The surface our binder covers lies near the C-terminal end of Dps, a non-specific DNA-binding protein from Carnobacteriaceae. It is mostly one helix, charged at one end and more hydrophobic at the other, along with the loop that follows and the edge of a neighbouring helix.

Here is the target: MATESVTASLNKLVATQGLLYIKLHQAHWYIKGPNFFDLHVKLEEYYDELTAQMDLTAERLLQLGGEPYSTLQEFIEHSVIKESAGDKNKKPEDMIEAVVSDFEIYRDELGEGIDLFDDASDDVTVDILTEQKREVDKVIWMLWAYLGKDALGN

And here is our starting minibinder, with two helices and 66 residues: SEEELEALSQAEMSALYAEFEAALDVIVDNYENYTDEEYDQRMADSHNEFMEKRKALIEEQEARRQ

Here is the predicted structure of the unmutated complex.
């Protein structure tokens, strides 16, 4: 049994959730354009939800005997998404497309975690990650809708 | 005034986004009643309906300003 493999998956998610939280604040502060008021509010709702998701993920990791990442340096090093100060200068549409791309990467990591924990017969963790994935899926659909596109970005 | 027309247009778009989100919430809240394929189709159908309403609303808003 590769116990470190499954706990490493959760920890990668903690780091990703933590970094995305900051990236959503960046988008929240700098978003402009025709739908900026709605997007300003929605981006705040999204980073508040990430806080709840990250806490749940980290607490489950503790229950499994892992050690959640807990510093900004660890989040940067282990997250599957990346950040850039220059993202604040993007046109509104490009900024939201970058946010959607980050959520799609996060959703993919959730899916990989679900597969790993299913293989490990850990139904509790599968349930947690599946609910997070459904929440993220809705966010992705809403963000593409704000861009006037379908959920494949067309 | 132009300011009043823009505020109305923004309020109309905001209401449409809220309607779409509520429709998605119903699908998400009832996920156990669907296969994965049915779930994906329901999400896509809701989005397609939203896109049609969005297009119609934008056309109506543009016509109102002429």
């Amino acid at each position: 049994m590769a116990t470190e493999s499954v706990t490493a998956s959760l920890n990668k998610l903690v780091a990703t959730q933590g970094l995305l939280y900051i990236k959503l604040h960046q988008a929240h502060w700098y978003i402009k354009g025709p739908n900026f008021f709605d997007l300003h509010v929605k981006l705040e709702e999204y980073y508040d939800e990430l806080t709840a998701q990250m806490d749940l993920t980290a607490e489950r990791l503790l229950q499994l005997g892992g050690e959640p990442y807990s510093t900004l340096q660890e989040f940067i090093e282990h997250s599957v998404i990346k950040e850039s100060a220059g993202d604040k200068n993007k046109k509104p549409e490009d900024m939201i497309e970058a946010v959607v791309s980050d959520f799609e990467i996060y959703r993919d990591e959730l899916g990989e975690g679900i597969d790993l924990f299913d293989d490990a017969s850990d139904d509790v963790t599968v349930d947690i990650l599946t609910e997070q994935k459904r929440e993220v899926d809705k966010v992705i659909w809403m963000l593409w809708a704000y861009l006037g596109k379908d959920a494949l970005g067309n | 005034s132009e300011e009043e027309l823009e505020a109305l247009s923004q309020a109309e778009m905001s209401a449409l986004y809220a309607e779409f989100e509520a429709a998605l919430d119903v699908i998400v809240d009832n996920y156990e009643n669907y296969t994965d394929e049915e779930y994906d189709q329901r999400m896509a159908d809701s989005h397609n309906e939203f896109m049609e309403k969005r297009k119609a609303l934008i056309e109506e808003q543009e016509a109102r300003r002429q």

All the structures and binding effects we will discuss are computed, not measured. Residues numbered above 100 belong to the target, and the rest are the binder's unless I say otherwise. Each round mutates the working design, the best so far, and only a predicted improvement is carried forward.

## Round 1: E21P+H47R

E21 forms salt bridges with the target's K42 and K138, while H47 rests against W141 and D150. The E21P+H47R variant is predicted to be a far weaker binder. No reliable bound structure emerges. Proline may disrupt the first helix, but arginine could share the blame.

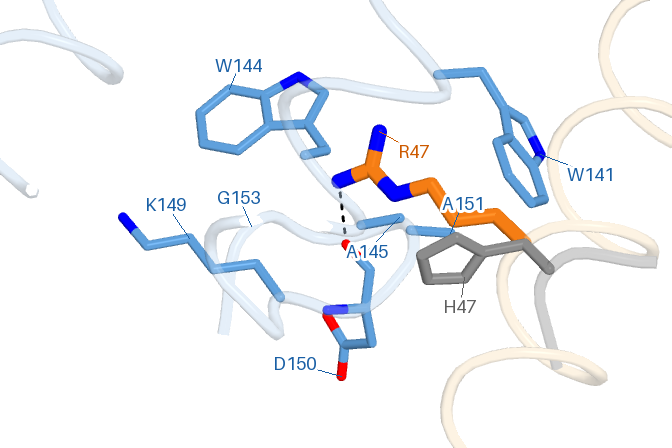
H47R, with the old side chain gray, the new one orange, and target residues including W141 and D150 blue. In every panel, a dashed line is a polar contact in that particular model; the text counts only contacts that most of the models share.

## Round 2: Y17F+H47R

Now H47R comes with Y17F, at a tyrosine that touches Y146 and hydrogen-bonds to the target's N35. Predicted binding trails the working design badly, again without a dependable structure. The shared arginine looks suspect, though it has not been tested alone.

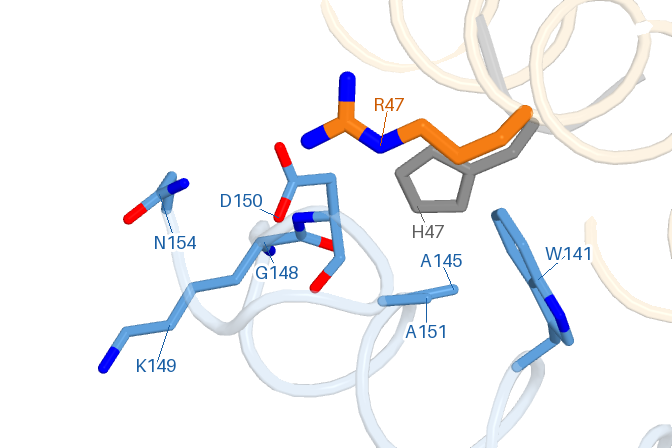
H47R beside the target's W141, A145 and K149.

## Round 3: L24F+F50E

L24 nestles among K138, W141 and M142, and F50 covers A145. Together, L24F+F50E severely compromise the computed affinity. The binder's placement is uncertain, so crowding at 24 and a buried charge at 50 are only plausible explanations.

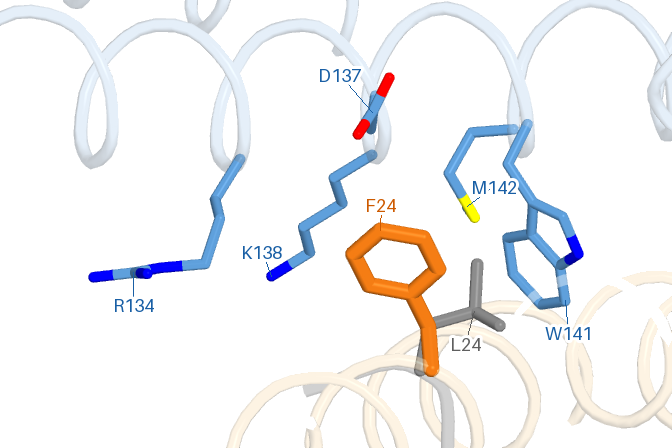
L24F among the target's K138, W141 and M142.

## Round 4: A44K+H47F

A44 only grazes W141, while H47 lies against it and hydrogen-bonds to the K149 backbone. A44K+H47F is the stronger binder in prediction, and becomes our working design. K44 now leans on W141, and F47 meets W141, A145 and K149. Fuller coverage of this hydrophobic patch probably helps, through either mutation or both.

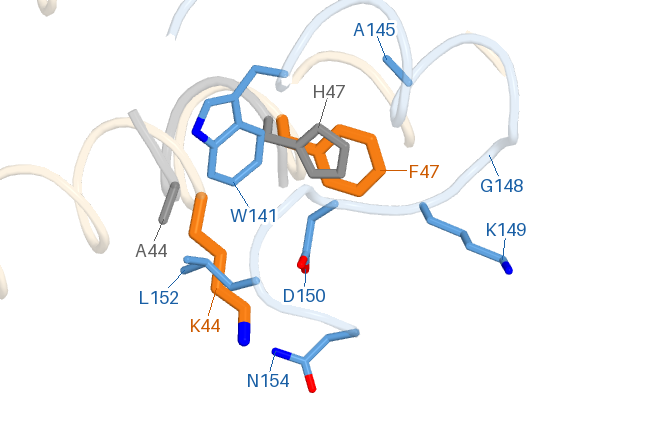
H47F and A44K around the target's W141, A145 and K149.

## Round 5: E21R+F47L

E21R+F47L changes that new ring, along with the glutamate pairing with the target's K42 and K138. Modelled binding falls far behind. There are no trustworthy contacts to read, but arginine could repel those lysines, and leucine offers less surface to W141.

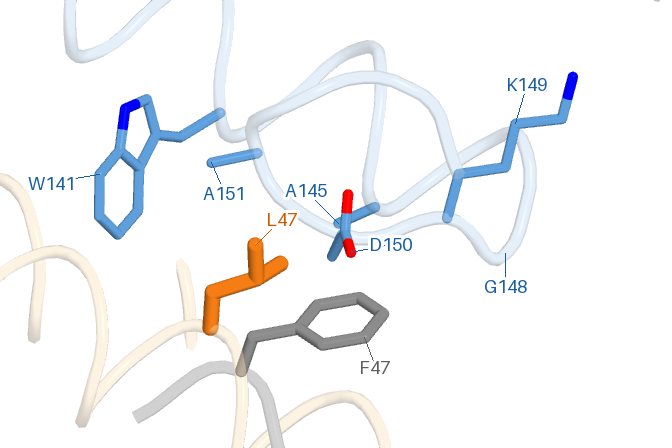
F47L near the target's W141 and A145.

## Round 6: Y39F

Y39, on the second helix, scarcely reaches D137. Y39F greatly improves the predicted affinity, and we keep it. F39 lies against R134 and D137; elsewhere, D36 gains a salt bridge to R134, Y31 reaches E131, and Y17 hydrogen-bonds to the A145 backbone. Only a hydroxyl is gone, so presumably the ring settles closer without having to bury a polar group.

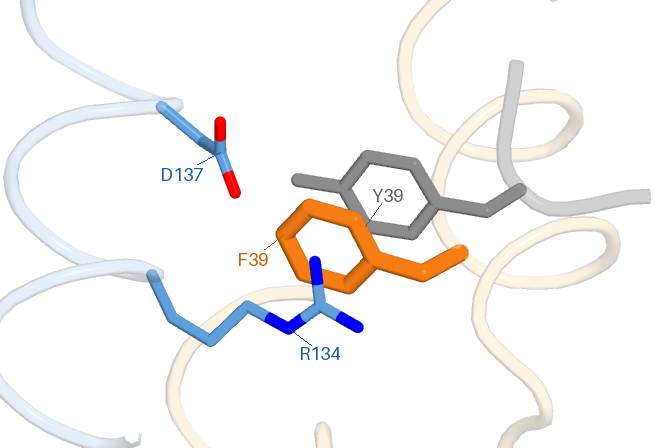
Y39F beside the target's R134 and D137.

## Round 7: Y17L+E32R

On the first helix, Y17 contacts A145 and Y146, while E32 has no regular partner. Y17L+E32R is expected to bind more strongly, and both mutations stay. L17 keeps the packing without the hydrogen bond, and R32 pairs with D127. F47 also reaches W144, although E21 loses K138. A positive charge plausibly suits this acidic end of the target helix, but we cannot divide the credit here.

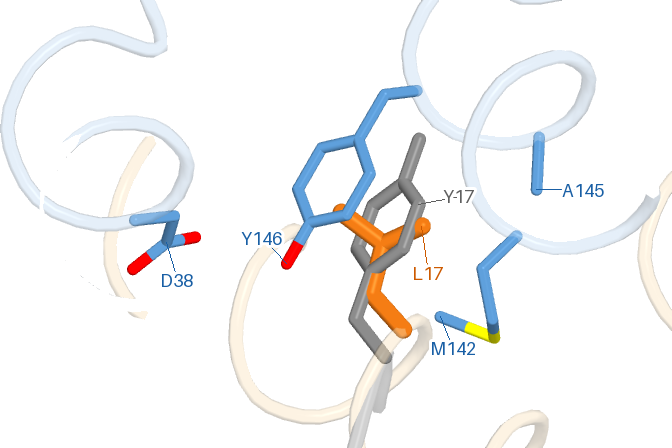
Y17L beside the target's A145 and Y146.

## Round 8: K44M

K44 lies along W141. Predicted binding by K44M resembles that of the working design, so lysine stays. Methionine touches the same tryptophan, suggesting that this contact needs no charge.

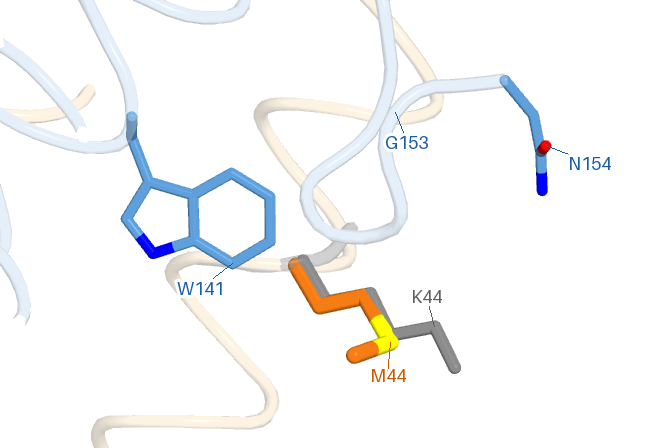
K44M beside the target's W141.

## Round 9: F39Q+K44L

F39 spans R134 and D137, and K44 contacts W141. With F39Q+K44L, computed affinity drops sharply. L44 still meets W141, but Q39 loses D137. That points toward position 39, where a flexible amide may be a poor substitute for a flat ring.

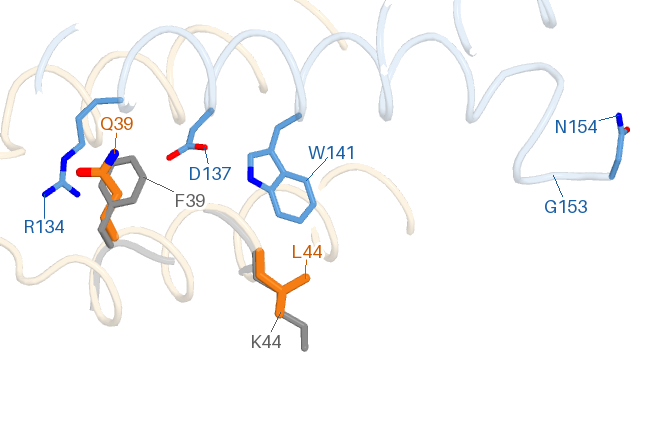
F39Q and K44L with the target's R134, D137 and W141.

## Round 10: F47R+F50I

F47 now touches W141, W144, A145, K149 and D150, with F50 alongside on A145. F47R+F50I is modelled as a much weaker binder. R47 retains only W141, and I50 makes no lasting contact. Stripping away this aromatic cover apparently outweighs the new polar contacts at Y31 and R32.

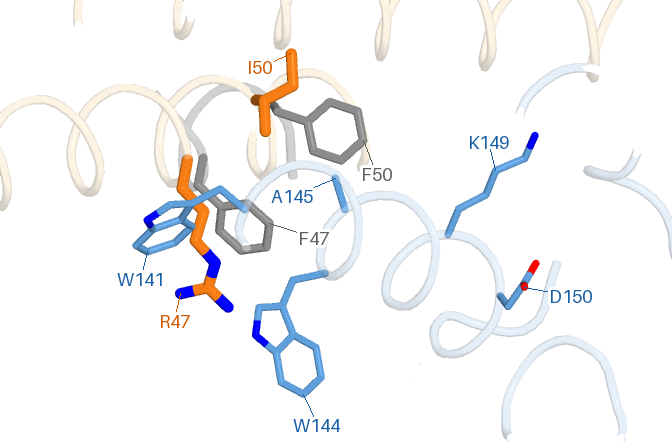
F47R and F50I around the target's W141, W144 and A145.

## Round 11: L17Y+D36I

L17 sits on A145 and Y146, while D36 pairs with R134. Predicted binding by L17Y+D36I lags far behind the working design. Tyrosine recovers its backbone hydrogen bond, but I36 hardly reaches R134, and the second helix loses W144 and G148. Both the missing salt bridge and the extra bulk at 17 could matter.

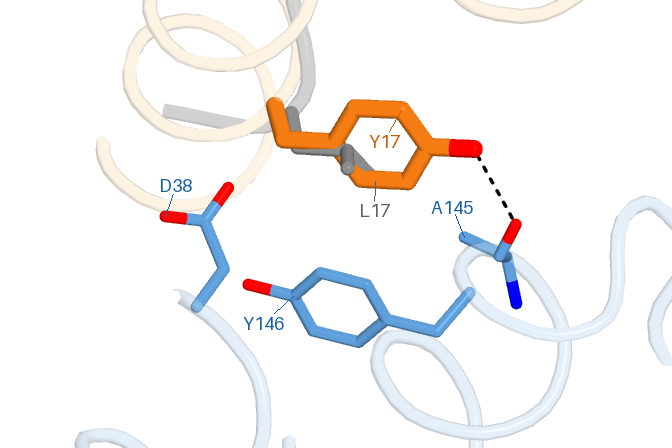
L17Y near the target's D38, A145 and Y146.

## Round 12: V28S+F39W

V28 rests on R134 and K138, and F39 on R134 and D137. V28S+F39W lowers the expected affinity. W39 keeps its partners and adds a hydrogen bond to D137, but S28 merely brushes E135 and K138, and M43 loses D137. Lost valine packing may be responsible, as may tryptophan's size.

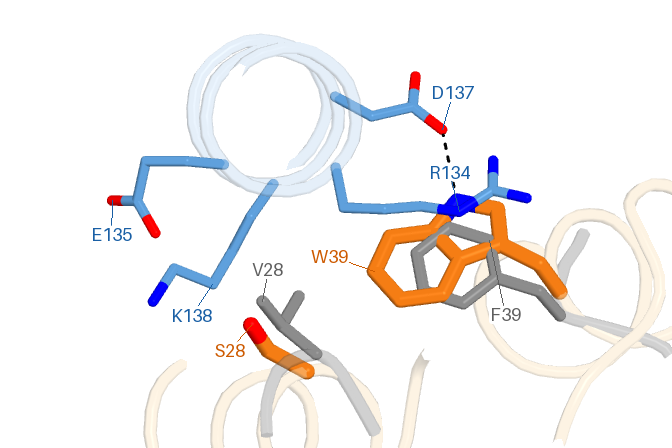
F39W and V28S with the target's R134, D137 and K138.

## Round 13: L17I

We return to the leucine on A145 and Y146. L17I is predicted to be neither stronger nor weaker, so leucine remains. I17 holds only Y146, while E21 regains K138 and M43 loses D137. This site seems to accept either aliphatic shape.

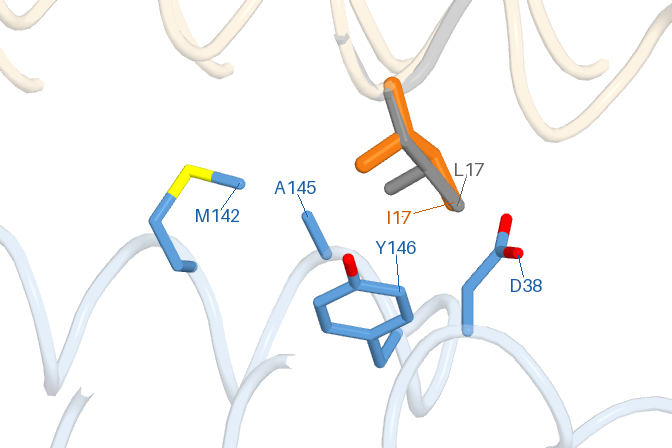
L17I beside the target's A145 and Y146.

## Round 14: V28E

V28 lies against two positive residues, R134 and K138. Computed binding by V28E trails the working design. Glutamate does form a salt bridge with K138, but it also approaches the negative E135, while R32 loses D127 and Y31 loses T130 and E131. The new ion pair probably cannot repay that repulsion and disruption.

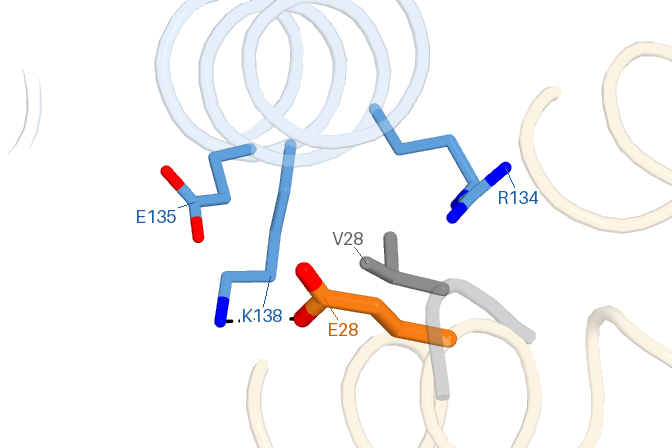
V28E among the target's R134, E135 and K138.

## Round 15: F20Y+F47Y

F20 covers W141, M142 and A145, and F47 reaches from W141 to the target's loop. F20Y+F47Y roughly conserves the predicted affinity and is set aside. Y47 hydrogen-bonds to the backbones of W144 and K149, while Y20 loses W141. Gains and losses may cancel, or both may be small.

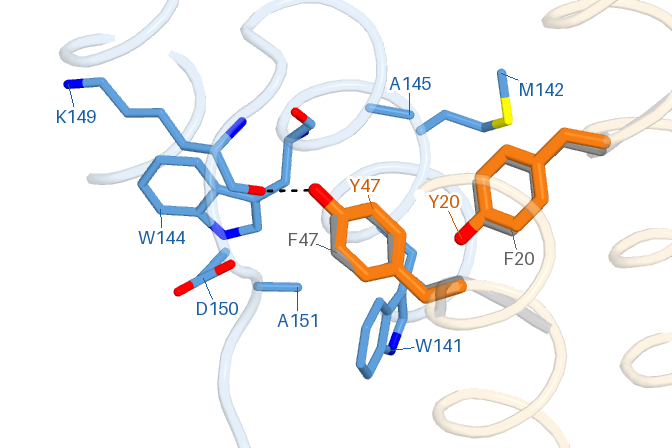
F47Y and F20Y around the target's W141, M142, W144 and K149.

## Round 16: R32K+N48D

R32 pairs with D127, and N48 hydrogen-bonds to N154. R32K+N48D is modelled as an equally good binder, leaving the working design unchanged. Lysine preserves the salt bridge, while D48 lets go of N154, suggesting that this hydrogen bond is dispensable.

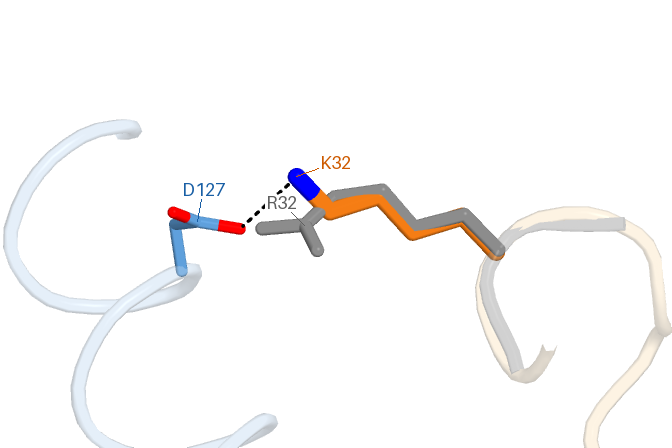
R32K with the target's D127.

## Round 17: K44L

Here K44L comes alone, replacing the lysine against W141. Predicted binding is about level, and we retain lysine. Leucine maintains the contact, as methionine does. This tolerance makes F39Q the likely cause of the loss in round 9.

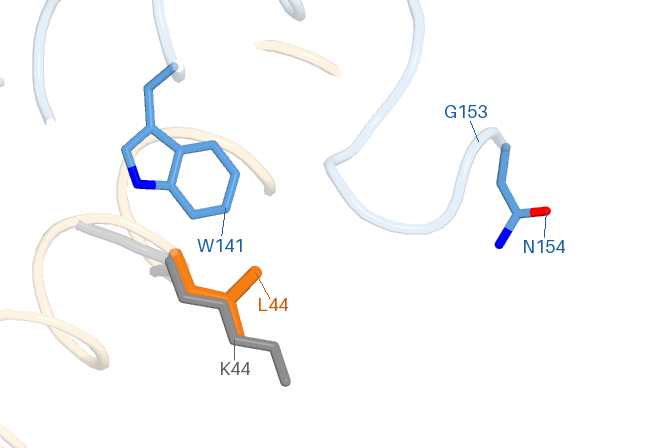
K44L beside the target's W141.

## Round 18: R32K+N48E

R32K+N48E again changes the partners of D127 and N154. Computed affinity is essentially conserved, and neither mutation is adopted. This time neither new residue holds a steady contact, so even the D127 salt bridge appears optional.

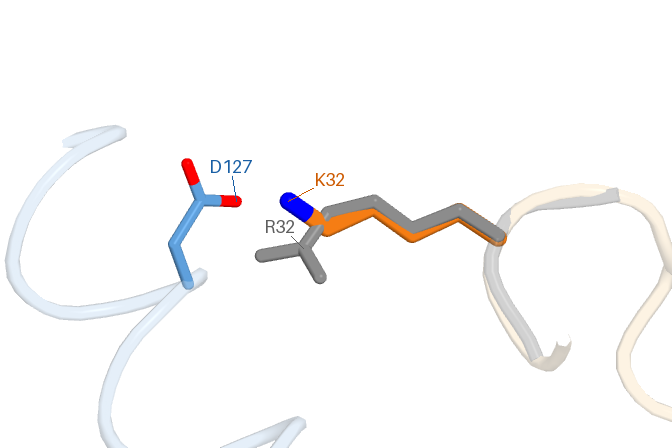
R32K and the target's D127.

## Round 19: V28H+F47L

V28 contacts R134 and K138, while F47 spreads across the patch around W141. V28H+F47L is predicted to be the weaker binder by far. H28 keeps only R134, L47 touches just W141 and A151, and F39 loses D137. Packing seems to suffer at both sites, and we cannot separate their effects.

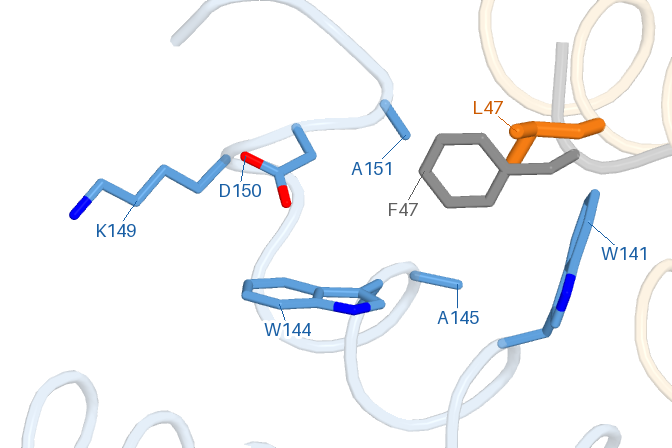
F47L among the target's W141, W144, A145 and A151.

## What this surface asks for

The best design overall carries Y17L+E32R+Y39F+A44K+H47F and is predicted to bind far more strongly than the start, in a confidently modelled complex.

Here is its sequence: SEEELEALSQAEMSALLAEFEAALDVIVDNYRNYTDEEFDQRMKDSFNEFMEKRKALIEEQEARRQ

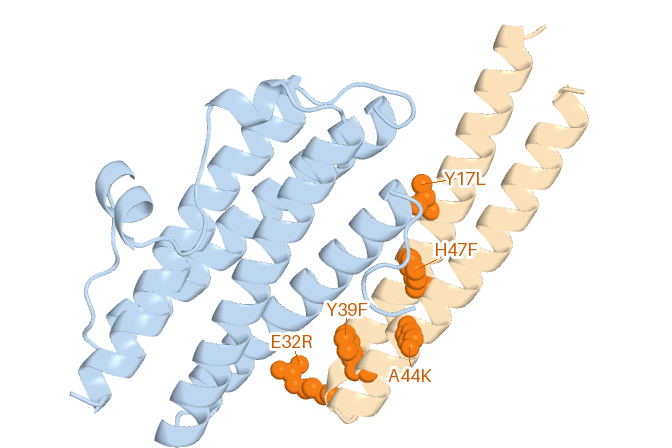
The whole final complex, with the target pale blue, the binder pale orange, and side chains that differ from the start as orange spheres.

The predictions favor a hydrophobic core over the target's W141, M142 and A145, supplied by the binder's F20, L24, M43, F47 and F50. At 47 they favor phenylalanine and tolerate tyrosine. The clearest single preference is phenylalanine at 39, against R134 and D137. Valine suits 28, leucine or isoleucine suits 17, and 44 accepts lysine, methionine or leucine.

Around that core, the favored design matches charges: E21 with the target's K42, D25 with K138, and D36 with R134. The outer polar contacts at 32 and 48 look more negotiable.

The predictions argue against glutamate at 28 and tyrosine or glutamine at 39. Less certainly, because these mutations come in pairs, they discourage proline or arginine at 21, extra bulk at 24, serine or histidine at 28, and giving up the rings at 47 and 50. Above all, they favor preserving close packing over adding another polar bond.